Engineer: The target is a PAAR domain-containing protein from Aquitalea, possibly a single domain of it: MSRYAIRQHDSLTGGGEVLDVIPDGPVVEGIGLSFVGGKAKCFRCGQVGTIVADGPRGSVGGLNGYTVALNNDLVMCHCPVPPRLLHSSTAWQVD

The starting design is a 91-residue minibinder: GSLEEEVRRRAERFIREAERPRKVSLLAYESRFPVVLMDGPEPRALTFGNLSRRELRRVVRRAIRVFRERGIEVEMWNEEEVLAVLSEPGD

The predicted pose of the binder on its target:
Amino acid sequence: MSRYAIRQHDSLTGGGEVLDVIPDGPVVEGIGLSFVGGKAKCFRCGQVGTIVADGPRGSVGGLNGYTVALNNDLVMCHCPVPPRLLHSSTAWQVD
Amino acid sequence: GSLEEEVRRRAERFIREAERPRKVSLLAYESRFPVVLMDGPEPRALTFGNLSRRELRRVVRRAIRVFRERGIEVEMWNEEEVLAVLSEPGD
Repeated sequence: MSRYAIRQHDSLTGGGEVLDVIPDGPVVEGIGLSFVGGKAKCFRCGQVGTIVADGPRGSVGGLNGYTVALNNDLVMCHCPVPPRLLHSSTAWQVD
Repeated sequence: GSLEEEVRRRAERFIREAERPRKVSLLAYESRFPVVLMDGPEPRALTFGNLSRRELRRVVRRAIRVFRERGIEVEMWNEEEVLAVLSEPGD
């Protein structure tokens, strides 16, 4: 399964919105990339949760000390079943 | 390789890479078993994905044992679901 970078405003399983971007970080199709440890709003429980890295990440290392968030990363928002991030762009793929 | 041996190898690698966390949070949902380290700016999960219910139970039991053997506290994040996974003998 391909891994793609997550951008601000990308959604979560069950609904939601990625809030944070890497400061001065990469922009993909006009929207900044988000990062592990950043915040996302979960519409299911209404809480702002933390993005948690899950699964292999390839060779995409830190960008100014931040790790790029990828599709299927978790959001720890206190839901009993944590949602996962959904990408909207395929322009930045991680091998 | 057995599943239990794979769980031990991956948990031990996770512990090294996380620089021996003091506590991990255990989630068990659907066909996955994430173990989440919430310390620091770069939290991480250990997951196996695509497990049958029986395999999930085996993974959860073994991972708990590995972390506890290393003196790492295991907190159940979604306690009701974790306990449902462990509902068979092995409590």

Where do they meet?

Analyst: The target offers strand residues including V52, A53, L74 and M76, and loops carrying V36, D54, T67 and H78 through P82. The binder faces them with its strands and loops. Structures and outcomes here are all computed predictions, with nothing measured in a lab. Each step is compared with the reference, the best design so far.

Engineer: Step one is P41K and E42M. Binder P41 grazes target V36 and G37, and E42 hydrogen-bonds to target T67.

Analyst: Predicted binding is improved, and both mutations enter the reference. K41 makes no steady contact, while M42 packs against target V36 and T67. Nonpolar packing may suit that patch, though neither mutation is isolated.

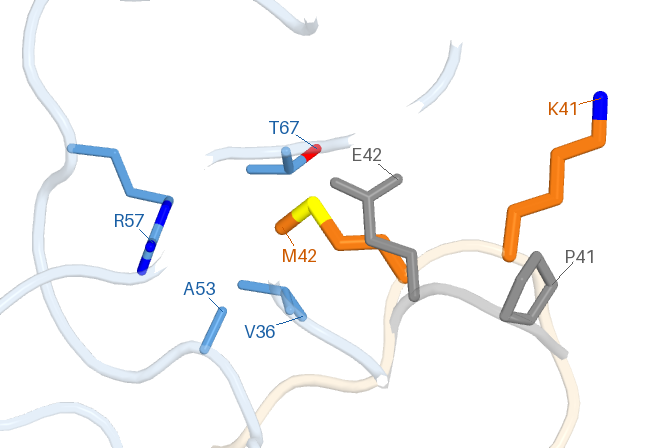
E42M and P41K near target V36 and T67, with old side chains gray, new ones orange and target residues blue. The close-ups each come from a single predicted structure, whose polar contacts are dashed; the discussion ignores those that don't recur across predictions.

Engineer: What about M38R with R44M? Binder M38 rests on target T50, and R44 brushes target V52 and A53.

Analyst: The pair is predicted to weaken binding sharply, leaving no reliable pose. Putting a charge where methionine packs may be costly, but R44M could also be responsible.

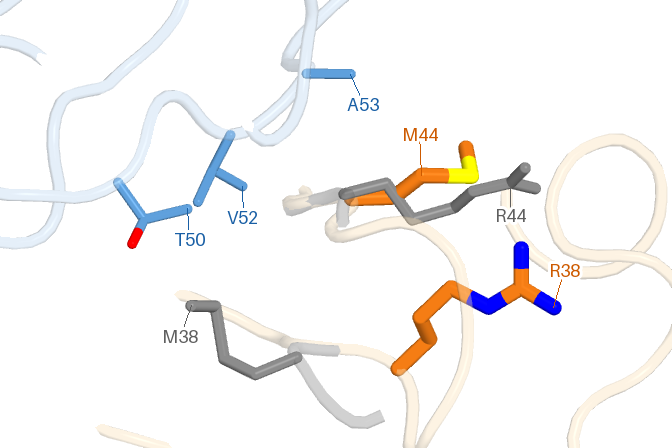
R44M and M38R beside target T50, V52 and A53.

Engineer: And T47R? This binder strand threonine packs against target D54 and hydrogen-bonds to it.

Analyst: Predicted binding is greatly reduced, with no confident placement. Arginine could pair with aspartate in principle, but it is probably too long for the spacing here.

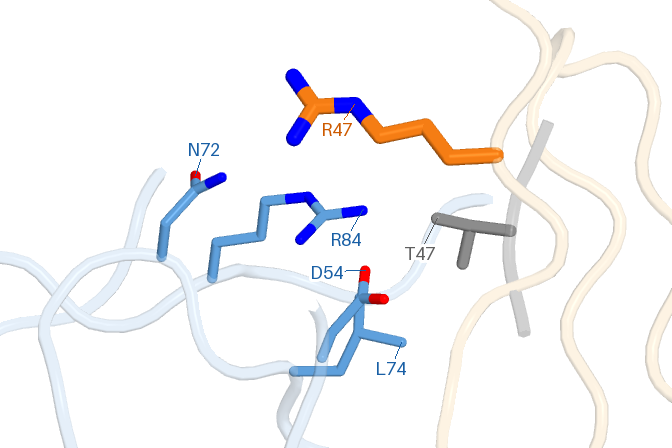
T47R laid onto the earlier design's pose, near target D54 and R84.

Engineer: Does T47N behave differently at that same contact with target D54?

Analyst: It too is predicted to weaken binding severely, and the pose is uncertain. Being small and polar is evidently insufficient. Threonine's hydroxyl position and its strand-favoring branched shape may both matter.

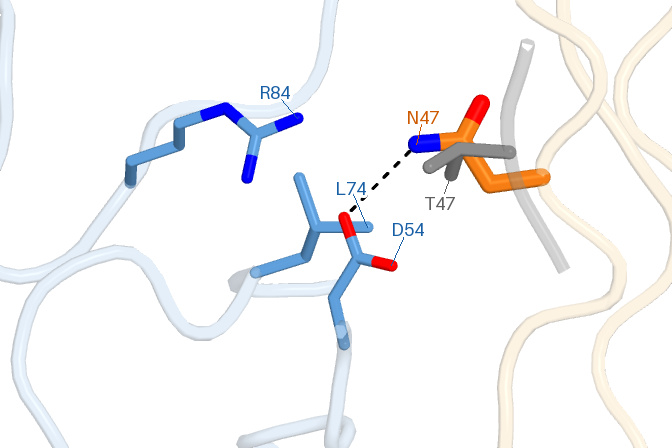
T47N with target D54, L74 and R84.

Engineer: Next are L27S and A45L. Binder L27 packs on target M76 and P82. A45 lies against target D54 and shares a backbone hydrogen bond with target A53.

Analyst: Predicted binding falls steeply, and no dependable pose emerges. Serine could forfeit hydrophobic packing, or leucine could crowd the backbone pairing.

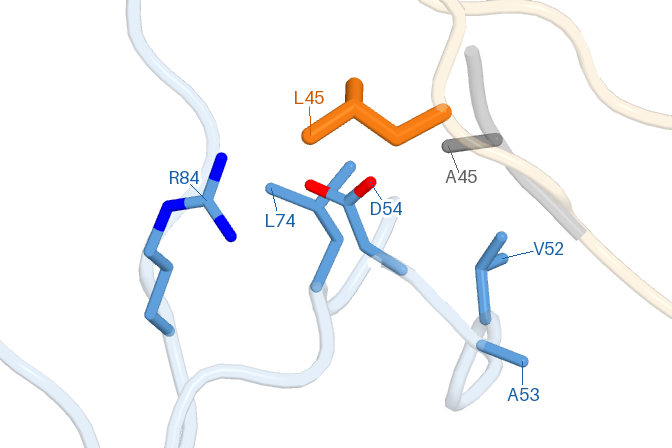
A45L laid onto the earlier design's pose, by target V52, A53 and D54.

Engineer: How about R32N and R44Y? Binder R32 sits near the like charge of target R84, and R44 skims target V52 and A53.

Analyst: Together they are predicted to weaken binding greatly, with no trustworthy pose. Any relief of charge repulsion is apparently outweighed, though the cause is unresolved.

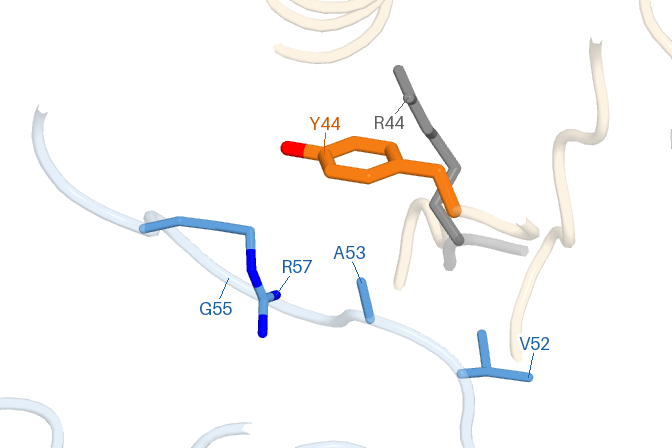
R44Y near target V52, A53 and R57.

Engineer: What does P34Y do? That binder strand proline only just reaches target L74.

Analyst: Predicted binding is greatly improved, and Y34 joins the reference. It packs on target L74 and P82, while binder Y29 leaves P82. The ring probably fills a hydrophobic space, and replacing proline may also steady the strand.

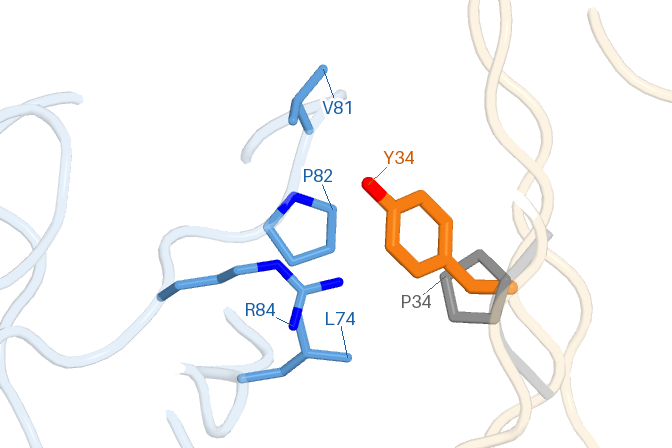
P34Y among target L74, V81, P82 and R84.

Engineer: Then E17A, E19R and V66I, at binder positions without steady target contacts?

Analyst: Predicted binding is essentially unchanged, so the reference stays. The new residues also stay off the target. Binder M38 gains packing on target V52 and W77 a hydrogen bond to target H78, without evident benefit.

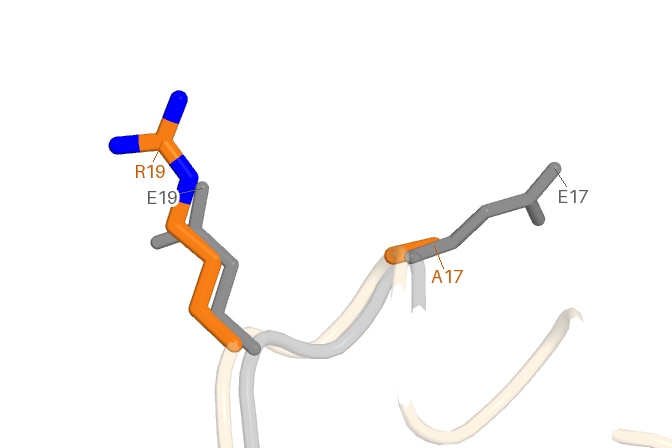
E17A and E19R, with no target residue close enough to draw.

Engineer: Consider Y29S, R44Q and A45G. Binder Y29 packs on target P80 and V81, R44 grazes target V52 and A53, and A45 keeps its A53 backbone bond and D54 packing.

Analyst: These are predicted to weaken binding substantially. S29 hardly reaches its partners, and Q44 remains marginal. G45 retains the backbone bond but loses the packing, and binder M38 leaves target M76. Thinner packing and a floppier loop are plausible causes.

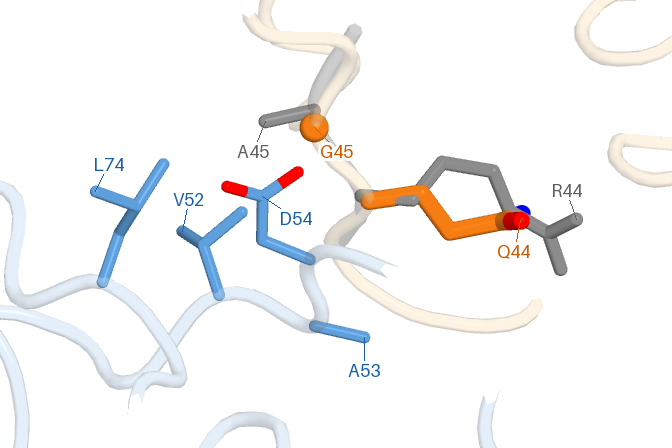
A45G and R44Q beside target V52, A53 and D54.

Engineer: And L27A, V36Q and R44Y? Binder L27 contacts target P82, binder V36 sits on target V52 and M76, and R44 lightly touches target V52 and A53.

Analyst: Predicted binding is much reduced, with no credible pose. Shrinking one hydrophobic residue and making another polar may undermine the packing, but R44Y confounds that reading.

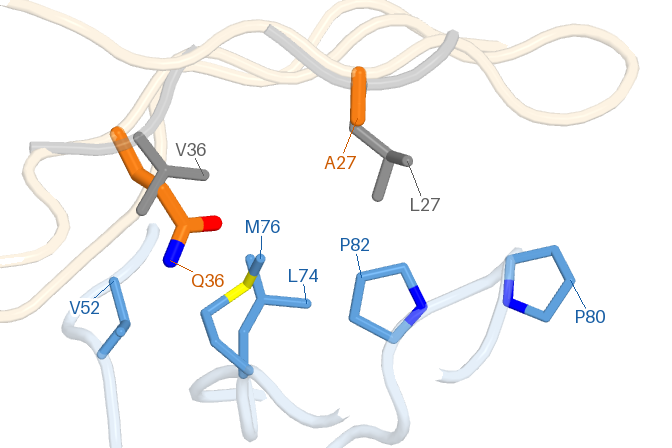
V36Q and L27A laid onto the earlier design's pose, near target V52, M76 and P82.

Engineer: What of Y29W with R44E? Binder Y29 covers target P80 and V81, and R44 still skims target V52 and A53.

Analyst: The combination is predicted to weaken binding drastically, leaving the placement uncertain. The larger ring or the reversed charge could be at fault.

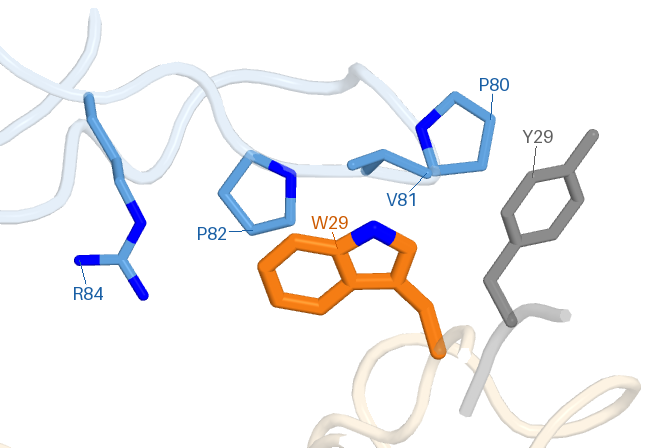
Y29W by target P80, V81 and P82.

Engineer: Now G40E and P89A, in binder loops. Neither old residue holds a target contact.

Analyst: They are predicted to strengthen binding, and both are carried forward. Neither new residue makes a steady contact, so the contacts do not explain the gain.

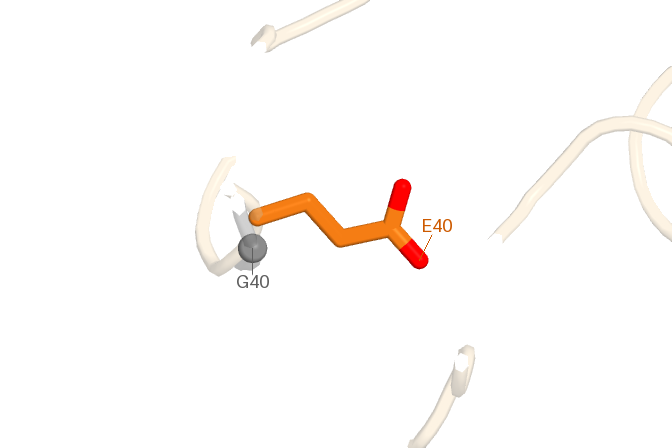
G40E, with no target residue within drawing range.

Engineer: How do L37P, G49L and S87E fare? These binder positions also lack steady contacts.

Analyst: Predicted binding is improved, making this the reference. The new residues stay off the target, but binder M42 gains target Y66 and R44 settles on target A53. Binder P43 leaves target V36 and G37, and A45 leaves target D54. The loop may be reshaped indirectly, with no single mutation identifiable as the cause.

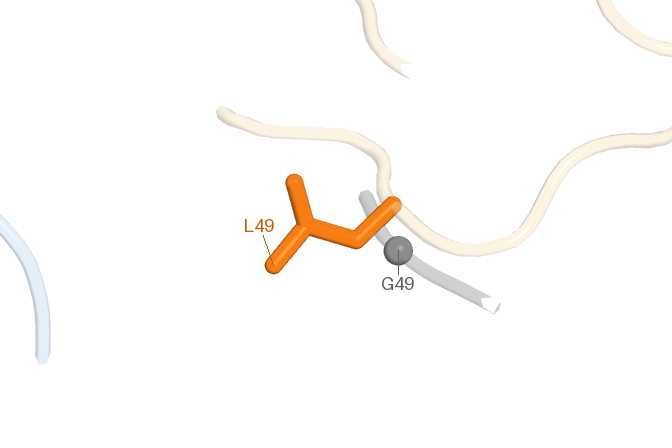
G49L, with no target residue near enough to show.

Engineer: Take Y29F and A45V. Binder Y29 packs on target P80 and V81, and A45 has its backbone bond to target A53.

Analyst: Predicted binding is reduced, and the pose shifts. F29 packs on target V81 and P82, and V45 on target V52, without the backbone bond. Binder Y34 trades target P82 for packing and a hydrogen bond with D54. Binder R32 leaves target V81 and nears the like-charged R84, while P43 loses target V52. Valine's bulk may push the pairing apart, though Y29F could contribute.

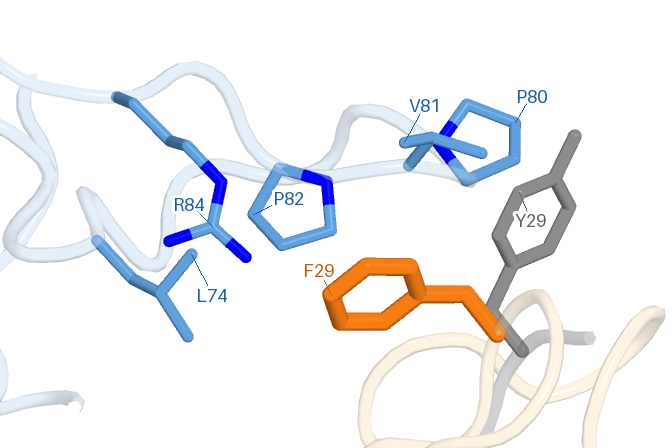
Y29F near target P80, V81 and P82, with the old binder laid onto the new pose.

Engineer: What about L27F and M42F? Binder L27 rests on target P82, and M42 on target V36, Y66 and T67.

Analyst: Predicted binding drops heavily, and no reliable pose remains. One or both sites may fit a flexible aliphatic chain better than a rigid ring.

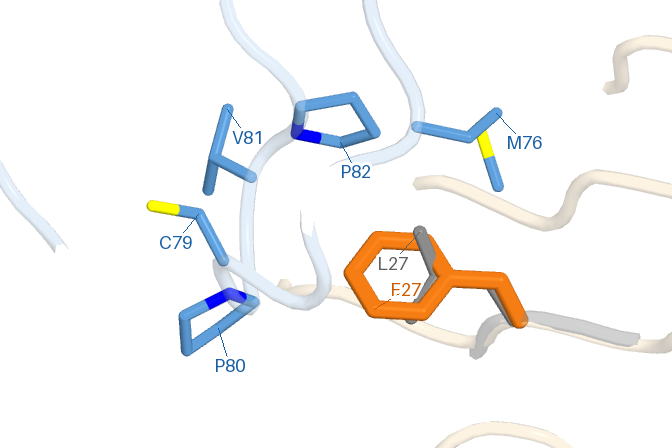
L27F laid onto the earlier design's pose, beside target M76, P80 and P82.

Engineer: And Y34F with T47K? Binder Y34 packs on target L74 and P82, and T47 hydrogen-bonds to target D54.

Analyst: This is predicted to weaken binding greatly, with no confident pose. The other T47 replacements make lysine the likelier culprit, so the value of the Y34 hydroxyl stays unknown.

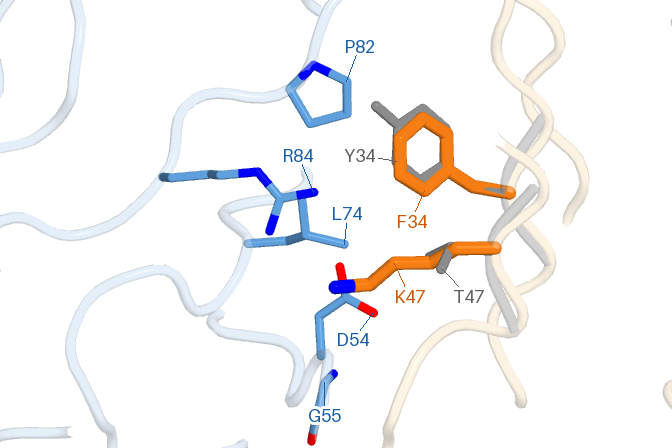
Y34F and T47K laid onto the earlier design's pose, near target D54, L74 and P82.

Engineer: What happens with M42E and R44Y? Binder M42 packs on target V36, Y66 and T67, and R44 on target A53.

Analyst: Predicted binding is sharply reduced. Both keep their packing, while E42 adds hydrogen bonds to target T67 and Y44 adds one to the target G55 backbone. Elsewhere, binder Y34 swaps target P82 for a hydrogen bond to R84, Y29 moves from target P80 to P82, and R32 leaves target V81 for the vicinity of R84. Perhaps the new bonds cannot repay the disturbed packing and charge repulsion.

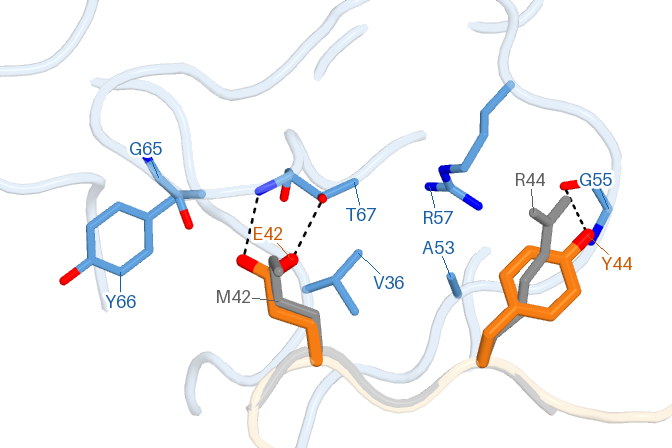
M42E and R44Y with target V36, G55, Y66 and T67.

Engineer: And A45I alone, where the binder backbone bonds to target A53?

Analyst: It is predicted to weaken binding severely, leaving no dependable pose. Glycine, valine and leucine also appear in weaker designs, though alongside other mutations. Alanine may be small enough for close backbone pairing without glycine's flexibility.

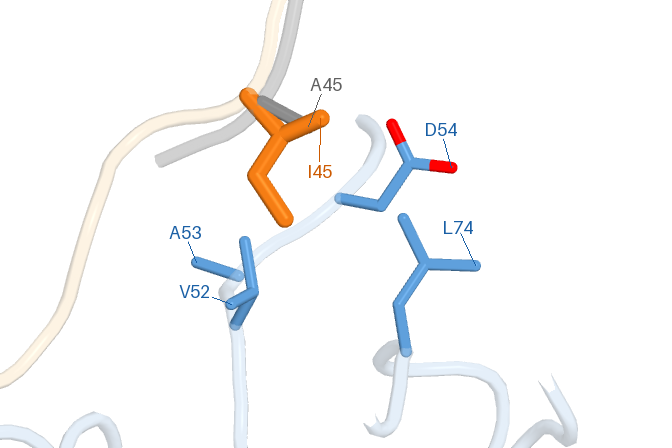
A45I laid onto the earlier design's pose, against target V52, A53 and D54.

Engineer: Which design comes out best overall?

Analyst: The one carrying P34Y, L37P, G40E, P41K, E42M, G49L, S87E and P89A. Its modelled interface is confident, and predicted binding is greatly improved over the start: GSLEEEVRRRAERFIREAERPRKVSLLAYESRFYVVPMDEKMPRALTFLNLSRRELRRVVRRAIRVFRERGIEVEMWNEEEVLAVLEEAGD

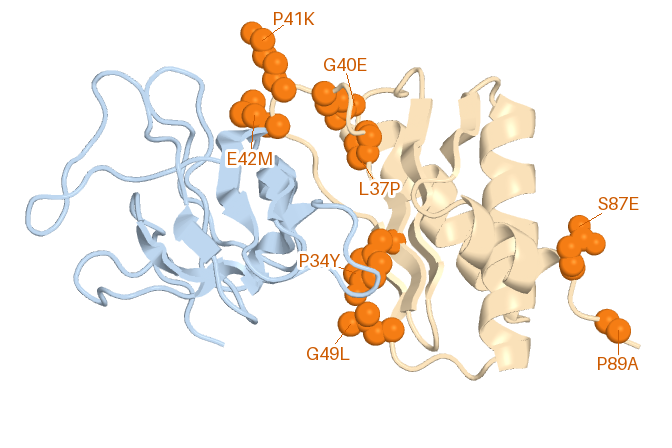
The final complex, with the target pale blue, the binder pale orange and side chains that differ from the start as orange spheres.

Engineer: So what does this target want from a binder?

Analyst: The predictions favor broad nonpolar packing around precise hydrogen bonds. The clearest single-mutation evidence supports tyrosine at binder 34 against target L74 and P82, threonine at 47 bonding to target D54, and a small alanine at 45. The backbones of binder P43 and A45 pair with target A53.

With less certainty, they favor aliphatic binder residues: L27 on target P82, V36 on V52 and M76, M38 on T50 and M76, and M42 on V36, Y66 and T67. Binder Y29 and R32 cover the target's P80–V81 stretch, and W77 covers target M76 and H78. Every design replacing binder R44 fares much worse, though that change is never isolated.

The predictions argue against bulk at binder 45, replacing T47 merely to complement the target's charge, and adding hydrogen bonds at the expense of existing packing.